# Remodelling a minibinder against coagulation factor V

The target was a plastocyanin-like domain of human coagulation factor V.

Target sequence: NRRNYYIAAEEISWDYSEFVQRETDIEDSDDIPEDTTYKKVVFRKYLDSTFTKRDPRGEYEEHLGILGPIIRAEVDDVIQVRFKNLASRPYSLHAHGLSYEKSSEGKTYEDDSPEWFKEDNAVQPNSSYTYVWHATERSGPESPGSACRAWAYYSAVNPEKDIHSGLIGPLLIC

Starting binder sequence: QLIVRVSRINDNELRITINGDTYIIVSIDETPHAFLDDDGNIYIITIDKDSDGGLDVRVWVAR

Backbone model:
């Protein structure tokens, strides 16, 4: 089967600015990132490709962090994720555990050659890209006792910073 | 009320114990790891290296 998801990266108001506002004590020269008041950026699920109506269920996932929406599929499904970057920096979608063509990888790999920019590796602000992921048997339950298997998706333009900003969410393949 | 314990098994692997009775073994790398428990909770684990070679482990929960 085919599963369609409409996911945007969005900057949100988190009470992070209060932590940064104490910068008079913290904005000394050491490890305090003066210009890295990077905003909280999260994945949000929309109902369709117009990106005009958010799916309200994605707003109430546990308050242990600002996880993106759960992407659910079954083995042998094709997952089509229409991603729109509504934030101010480039982002991408990358997932482990699924099969996809290189144009849906969403991640640039380190090598010595000059870099080749692809739309999937860095989706620019206000741009969109459609990722196509295939759930294979390896994507699903690893043992007969399990009904599903979990993976993660995240922005891989700068994974350490992007995940820390909130651009991470769960995948569940059953 | 998530109780997480982290133990280093070797140079490349951590054991993460959740609520005292569930544990998983994860590779020490820059990728998130995901785990589904018997109750349907999804845990996502990230491992960040600090400047001294220590490890900061973050755990996220979804249902």
């Amino acid at each position: 089967n085919r599963r369609n998801y409409y996911i945007a990266a969005e900057e949100i108001s988190w009470d992070y600015s209060e932590f940064v506002q104490r910068e008079t004590d913290i904005e000394d020269s050491d490890d305090i990132p003066e210009d890295t008041t990077y905003k909280k950026v999260v994945f949000r699920k929309y109902l369709d490709s117009t990106f005009t109506k958010r799916d309200p269920r994605g707003e109430y996932e546990e308050h242990l962090g600002i996880l993106g929406p759960i992407i659910r599929a079954e083995v042998d499904d094709v997952i089509q994720v229409r991603f729109k970057n509504l934030a101010s920096r480039p982002y991408s979608l990358h997932a482990h555990g699924l099969s996809y063509e290189k144009s849906s990888e969403g991640k640039t790999y380190e090598d010595d050659s000059p870099e080749w920019f692809k739309e999937d590796n860095a989706v620019q602000p206000n741009s969109s890209y459609t990722y196509v992921w295939h759930a294979t048997e390896r994507s699903g339950p690893e043992s007969p006792g399990s009904a599903c298997r979990a993976w993660a998706y995240y922005s891989a333009v700068n994974p350490e910073k992007d995940i820390h900003s909130g651009l991470i969410g769960p995948l569940l393949i059953c | 009320q998530l109780i997480v314990r982290v133990s280093r098994i070797n140079d490349n692997e951590l054991r993460i114990t959740i609520n005292g009775d569930t544990y998983i073994i994860v590779s020490i790398d820059e990728t998130p790891h995901a785990f589904l428990d018997d109750d349907g909770n999804i845990y996502i684990i990230t491992i960040d290296k600090d400047s001294d070679g220590g490890l900061d482990v973050r755990v996220w929960v979804a249902r």

Nothing here was measured: all structures and outcomes are computed predictions.

## The binder's strands and the target's hydrophobic patch

In trial 1, I44->V + V61->Y appeared unfavorable to predicted binding. On the binder's fifth strand, I44 had rested against target A152, I168 and P170. Valine, one carbon smaller, no longer reached A152. The new Y61 met target L64, but the binder shifted, and its P32 and I42 lost target I163 and P170, respectively. Poorer filling of this hydrophobic patch may explain the loss, though either replacement could be responsible. The starting design remained the template, the best design so far, on which the next trial was built.

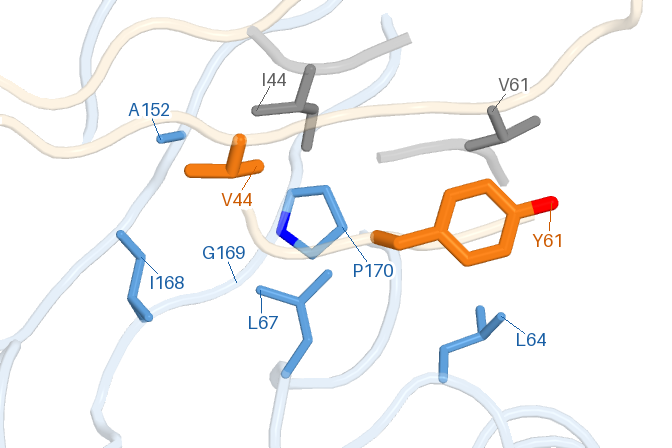
I44->V + V61->Y near target L64, A152, I168 and P170, with old side chains gray, new ones orange and target residues blue. Only one of the repeated predictions is pictured each time, with dashes for its possible hydrogen bonds; some don't hold up in repeat predictions, and the text doesn't count them.

The change in trial 2 was I47->T + S51->R, and the binder's predicted hold became tighter. Neither position 47, on the fifth strand, nor position 51, in a loop, touched the target consistently before or after, so the contacts did not explain the gain. Both replacements entered the template.

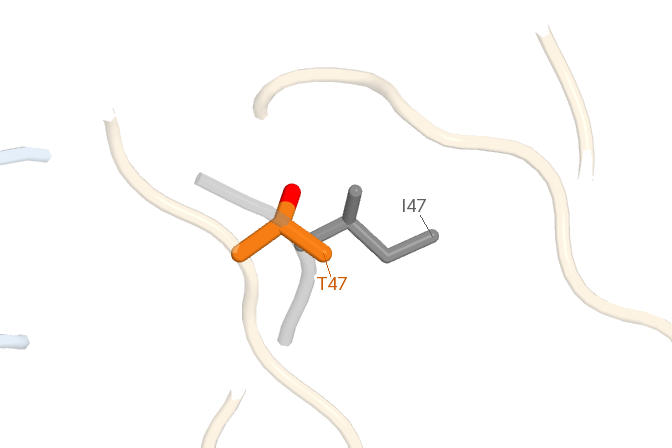
I47->T, with no target residue near enough to draw.

The computed outcome of trial 3, V4->A + A34->V + R58->L + W60->F, was a loss of engagement. On the sixth strand, L58 gave up arginine's hydrogen bond to target H164 while reaching F19 and V20, and F60 added target F19 and I66. Binder V34 added target A152, and A4 only grazed target Q21. The binder moved, however, separating its T31, I42 and I44 from target H96, I70 and A152, respectively. The added hydrophobic contacts may have come at the expense of the original fit, and the set was dropped.

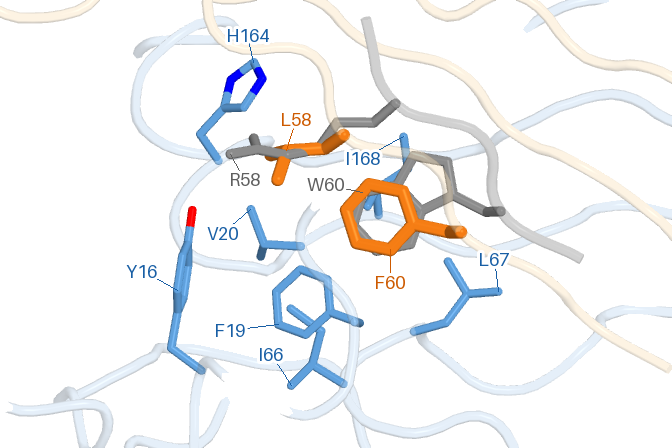
W60->F + R58->L among target F19, V20, I66, L67, H164 and I168.

Predicted affinity went up in trial 4, with D48->E + W60->Q. Tryptophan had covered target L67 and I168, whereas the smaller, polar glutamine kept only L67. Binder I44 exchanged target A152 for L67. On the fifth strand, E48 no longer lay against target E160 as aspartate had, although the two negative charges stayed close. Eased repulsion or repacking around L67 might have helped, but the trial could not separate them. Both replacements were carried forward.

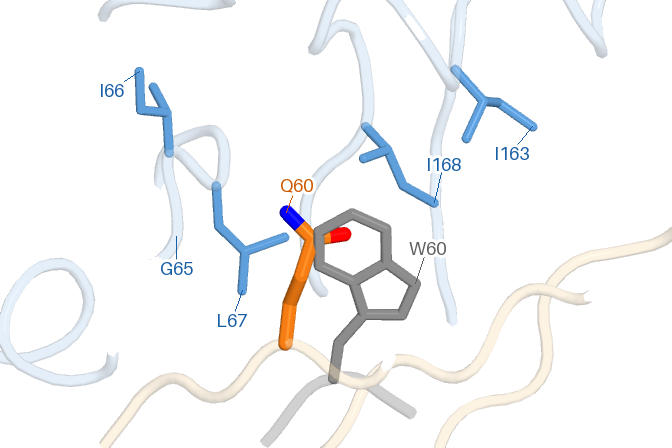
W60->Q beside target I66, L67 and I168.

For trial 5, I24->V + E48->R + R51->P + Q60->N, the prediction was that binding stayed about the same. R48 removed the like-charge pairing with target E160 and hydrogen-bonded to target H164. The shorter amide of N60 still reached target L67, and binder positions 24 and 51 stayed off the interface. The binder also shifted, and the attractive chemistry at position 48 brought no net gain in this company. The template was retained.

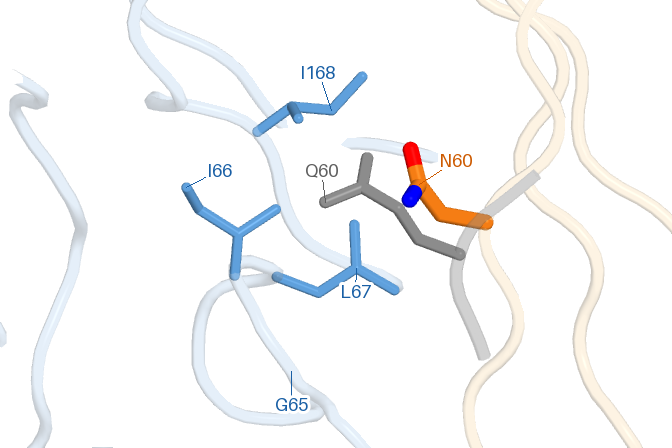
Q60->N beside target G65, I66, L67 and I168.

## Polar contacts around the patch

In the T31->E + R51->E variant of trial 6, the modelled association was about as strong as the template's. T31, in a binder loop, had only brushed target H96. The longer glutamate lay against it and accepted hydrogen bonds from target H96 and Y154, while E51 found no partner. Binder I42 lost target I70. Polar groups must shed water to pair up, which may be why the new bonds paid so little. Neither replacement was kept.

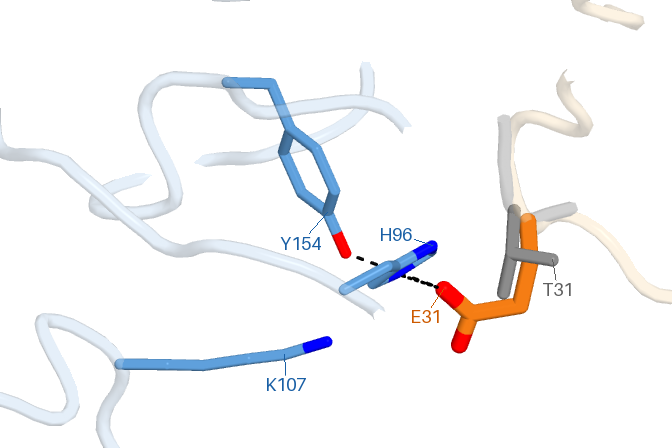
T31->E with target H96, K107 and Y154.

Placed in the template in trial 7, T31->E + H33->D seemed inconsequential for predicted binding. This time E31 combined a hydrogen bond to target H96 with a salt bridge to target K107. Position 33, on the binder's fourth strand, made no lasting contact as either residue. Binder I42 again lost target I70, possibly offsetting the charge pairing, and the template stood.

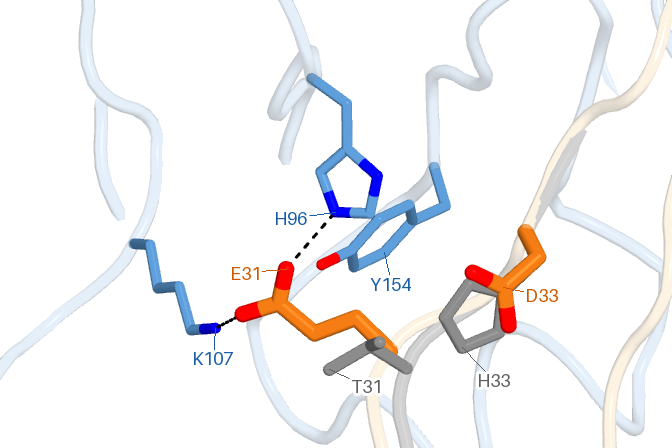
T31->E + H33->D with target H96, K107 and Y154.

Trial 8 introduced R8->Y + E48->S, and the predicted hold was neither tighter nor looser. Tyrosine on the first strand forfeited the salt bridge from R8 to target E23, while serine removed a negative charge beside target E160. A lost attraction and a relieved repulsion may have cancelled, although the binder also changed position. The pair was set aside.

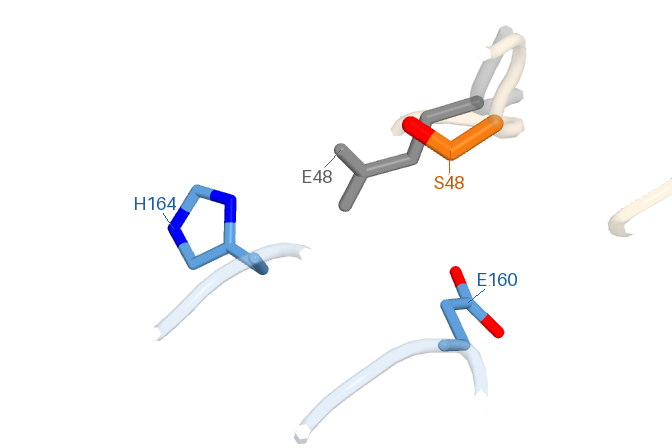
E48->S near target E160 and H164.

For trial 9, L55->H + V61->N, the modelled outcome was poorer engagement. Both replacements lay on the sixth strand. Where leucine had skimmed target R22 and E23, H55 formed hydrogen bonds with E23, including one between backbones. N61, like valine, made only glancing contact with target L67. Meanwhile binder I42 lost target I70 and A150, and binder A62 also lost I70. The polar gains apparently did not repay this lost hydrophobic contact, and the template was unchanged.

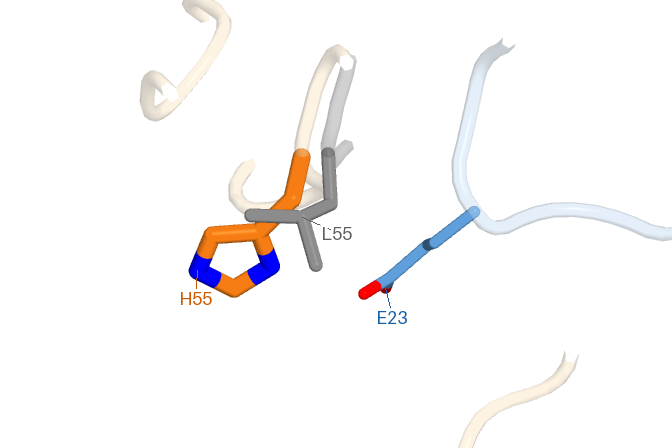
L55->H beside target E23.

Predicted affinity rose slightly in trial 10, with I24->V + S27->A + T31->E + R58->F. E31 now made hydrogen bonds to target H96 and Y154 together with the K107 salt bridge. F58 lost arginine's faint contacts with target E18, F19, I163 and H164, and binder positions 24 and 27 had no regular partners. It is tempting to credit the glutamate, but it had brought no net gain in trials 6 and 7, so the benefit could be assigned only to the set. All four replacements joined the template.

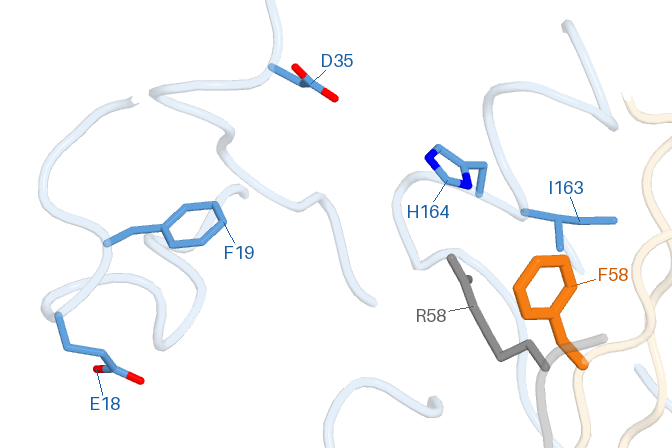
R58->F near target E18, F19, I163 and H164.

## The loop facing target E160 and the adjoining strands

The expectation for trial 11, E30->N + P32->L, was essentially unchanged binding. In the binder loop, N30 turned a like-charge encounter with target E160 into a hydrogen bond. L32 kept proline's contacts with target A152, Y154 and I168 but lost H96 and I163, and binder E31 lost its hydrogen bond to H96. Better charge matching may have been balanced by a poorer fit. Neither replacement was adopted.

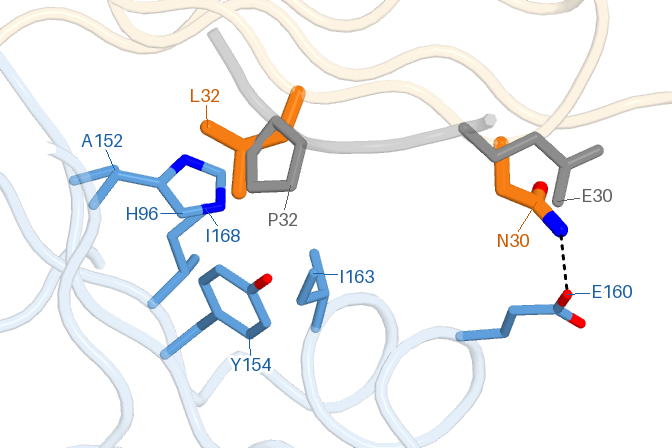
E30->N + P32->L among target H96, Y154, E160, I163 and I168.

In the D29->P + E30->S + H33->D variant of trial 12, predicted binding was far weaker than the template's. Binder D29 and H33 had lacked stable contacts, and E30 had sat near target E160. The variant could not be placed reliably on the target, leaving no new contacts to interpret. Proline restricts the backbone, so this combination might have reshaped the loop, but no single replacement could be blamed. The set was discarded.

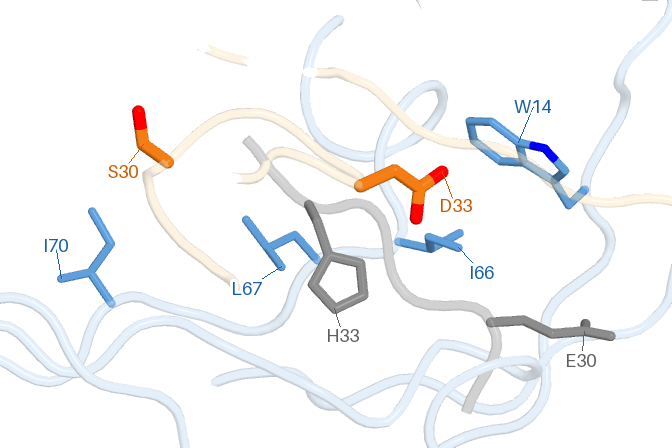
E30->S + H33->D, with the old binder overlaid on the new pose, near target W14, I66, L67 and I70.

In trial 13, E30->H + A34->G + L36->S + R63->Y appeared strongly unfavorable to predicted binding. On the fourth strand, A34 had nestled against target A150 and W151, and L36 against target C148 and L172. Glycine, lacking alanine's methyl group, scarcely reached its partners. Serine hydrogen-bonded to the C148 backbone but lost L172. Binder H30 found no steady partner, and Y63 met target L64. Stripping nonpolar side chains from the strand was a likely cause, though not an isolated one, and the template stayed.

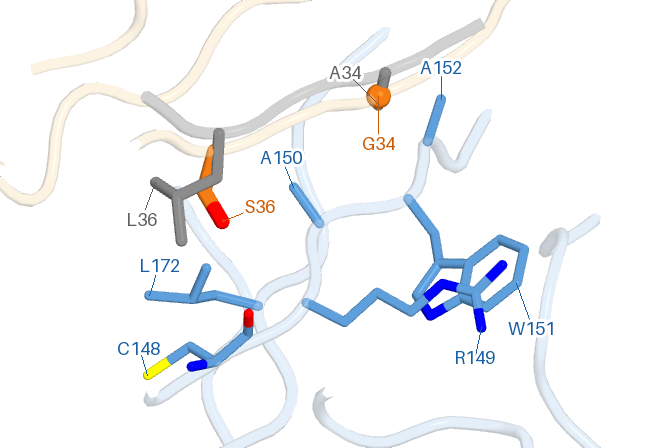
A34->G + L36->S against target C148, A150, W151 and L172.

The change in trial 14 was E31->M + P32->L + T46->Y, and the computed hold was far looser. Methionine abandoned glutamate's polar links to target H96, Y154 and K107 and lay against P159 and I163 instead. L32 again lost target H96 and I163. On the fifth strand, the bulky Y46 kept threonine's contact with target I163 and added H164. Since P32->L had been tolerated in trial 11, suspicion fell on M31, Y46 or the combination. None was kept.

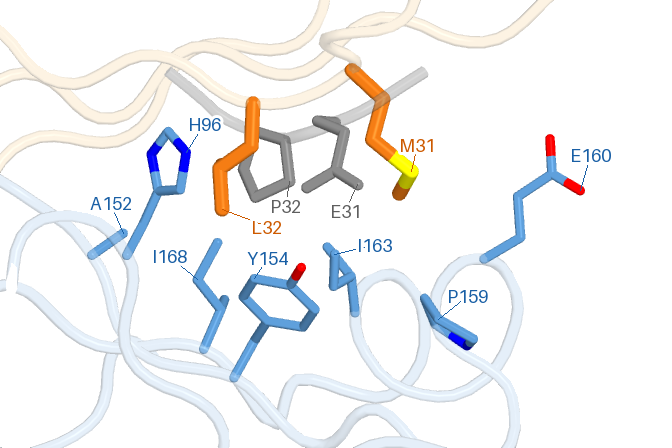
E31->M + P32->L among target H96, Y154, P159, I163 and I168.

The predicted outcome of trial 15, D11->E + E31->T + F35->H + Q60->W, was no real change in engagement. T31 touched target H96 without glutamate's polar bonds, while the restored W60 spread over target I66, L67 and I168 as the binder shifted. Binder E11 stayed off the interface, and H35, like phenylalanine, only grazed target A150. The bridge to target K107 thus seemed dispensable here, perhaps because other contacts compensated. The template was retained.

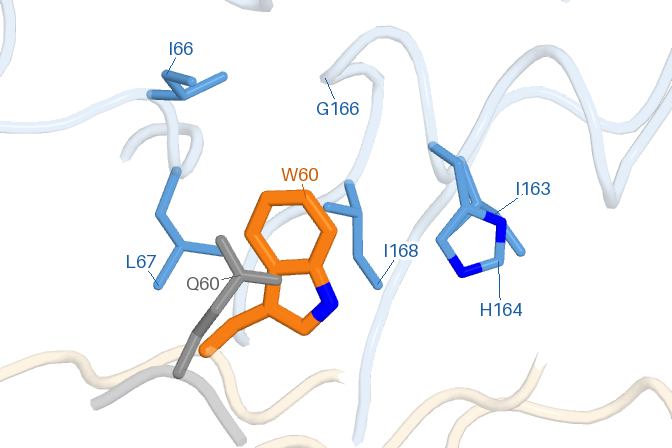
Q60->W beside target I66, L67 and I168.

Predicted affinity stayed about level in trial 16, with I9->L + E30->S. Position 9, on the binder's first strand, engaged the target with neither side chain. S30 removed the negative charge near target E160 but made only fleeting contact with E160 and I163. As in trial 11, relieving that repulsion seemed insufficient, and the pair was not carried forward.

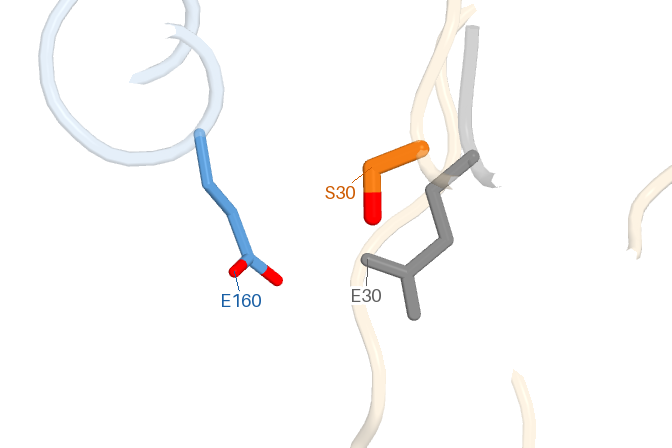
E30->S beside target E160.

For trial 17, I28->D + D29->P + E30->S, the prediction was stronger binding. P29 settled against target E160, which aspartate had not engaged, and S30 rested on target P159. Position 28 stayed out of contact. Binder R63 gained a backbone hydrogen bond to target H63, while E31 lost its hydrogen bond to target H96, and binder P32 and I42 lost target A152 and I70, respectively. The loop may have fitted the target's helix better. Yet D29->P + E30->S had also been part of the large loss in trial 12, so its effect apparently depended on whether I28->D or H33->D accompanied it. This variant became the template.

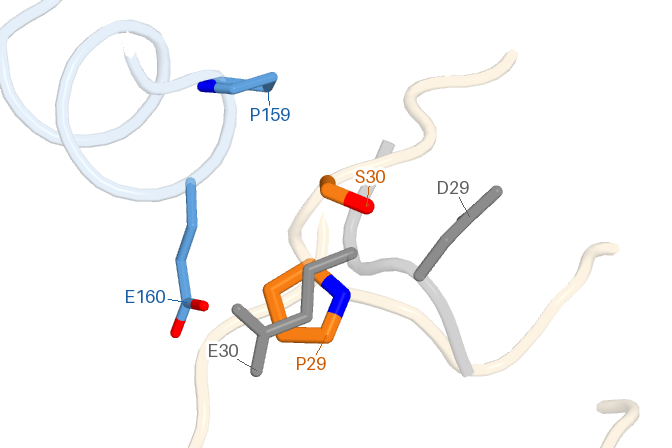
D29->P + E30->S, with the old binder overlaid on the new pose, beside target P159 and E160.

## The interface as a whole

The design from trial 17 was the best overall, predicted to bind far better than the start and with a confidently modelled interface.

Final binder sequence: QLIVRVSRINDNELRITINGDTYVIVADPSEPHAFLDDDGNIYIITTEKDRDGGLDVFVQVAR

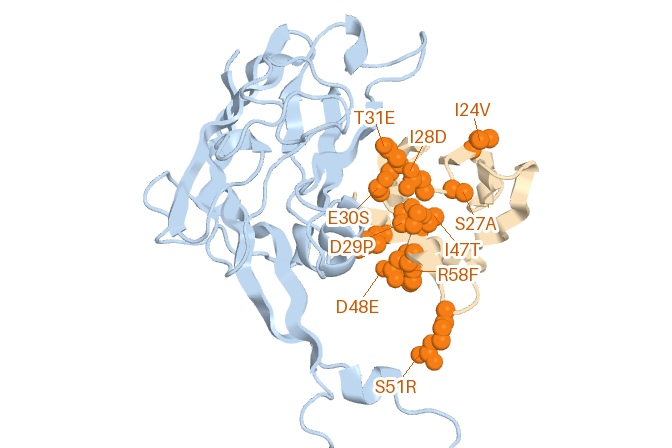
The final complex, with the target pale blue, the binder pale orange and side chains that differ from the start as orange spheres.

The predictions favored a nonpolar strand face that survived from the start: binder A34 on target A150 and W151, L36 on C148 and L172, I42 on A150, P170 and L172, and I44 on L67, I168 and P170. Binder P32 extended this surface to target H96, Y154, I163 and I168, with the small T46 and A62 meeting target I163 and I70, respectively.

Around that face, they favored compact, uncharged binder residues, P29 and S30, against target E160 and P159, in the company of binder D28 and H33. Longer polar side chains suited the other sites: binder E31 paired with target K107, E48 hydrogen-bonded to target H164, and Q60 lay on target L67. These arrived in groups, so none was shown to help alone.

The predictions disfavored sets that shrank binder L36 or I44, changed the size of A34, or combined M31 and L32 with a bulky Y46. Above all, they argued against trading away the central hydrophobic fit for extra contacts at its edges.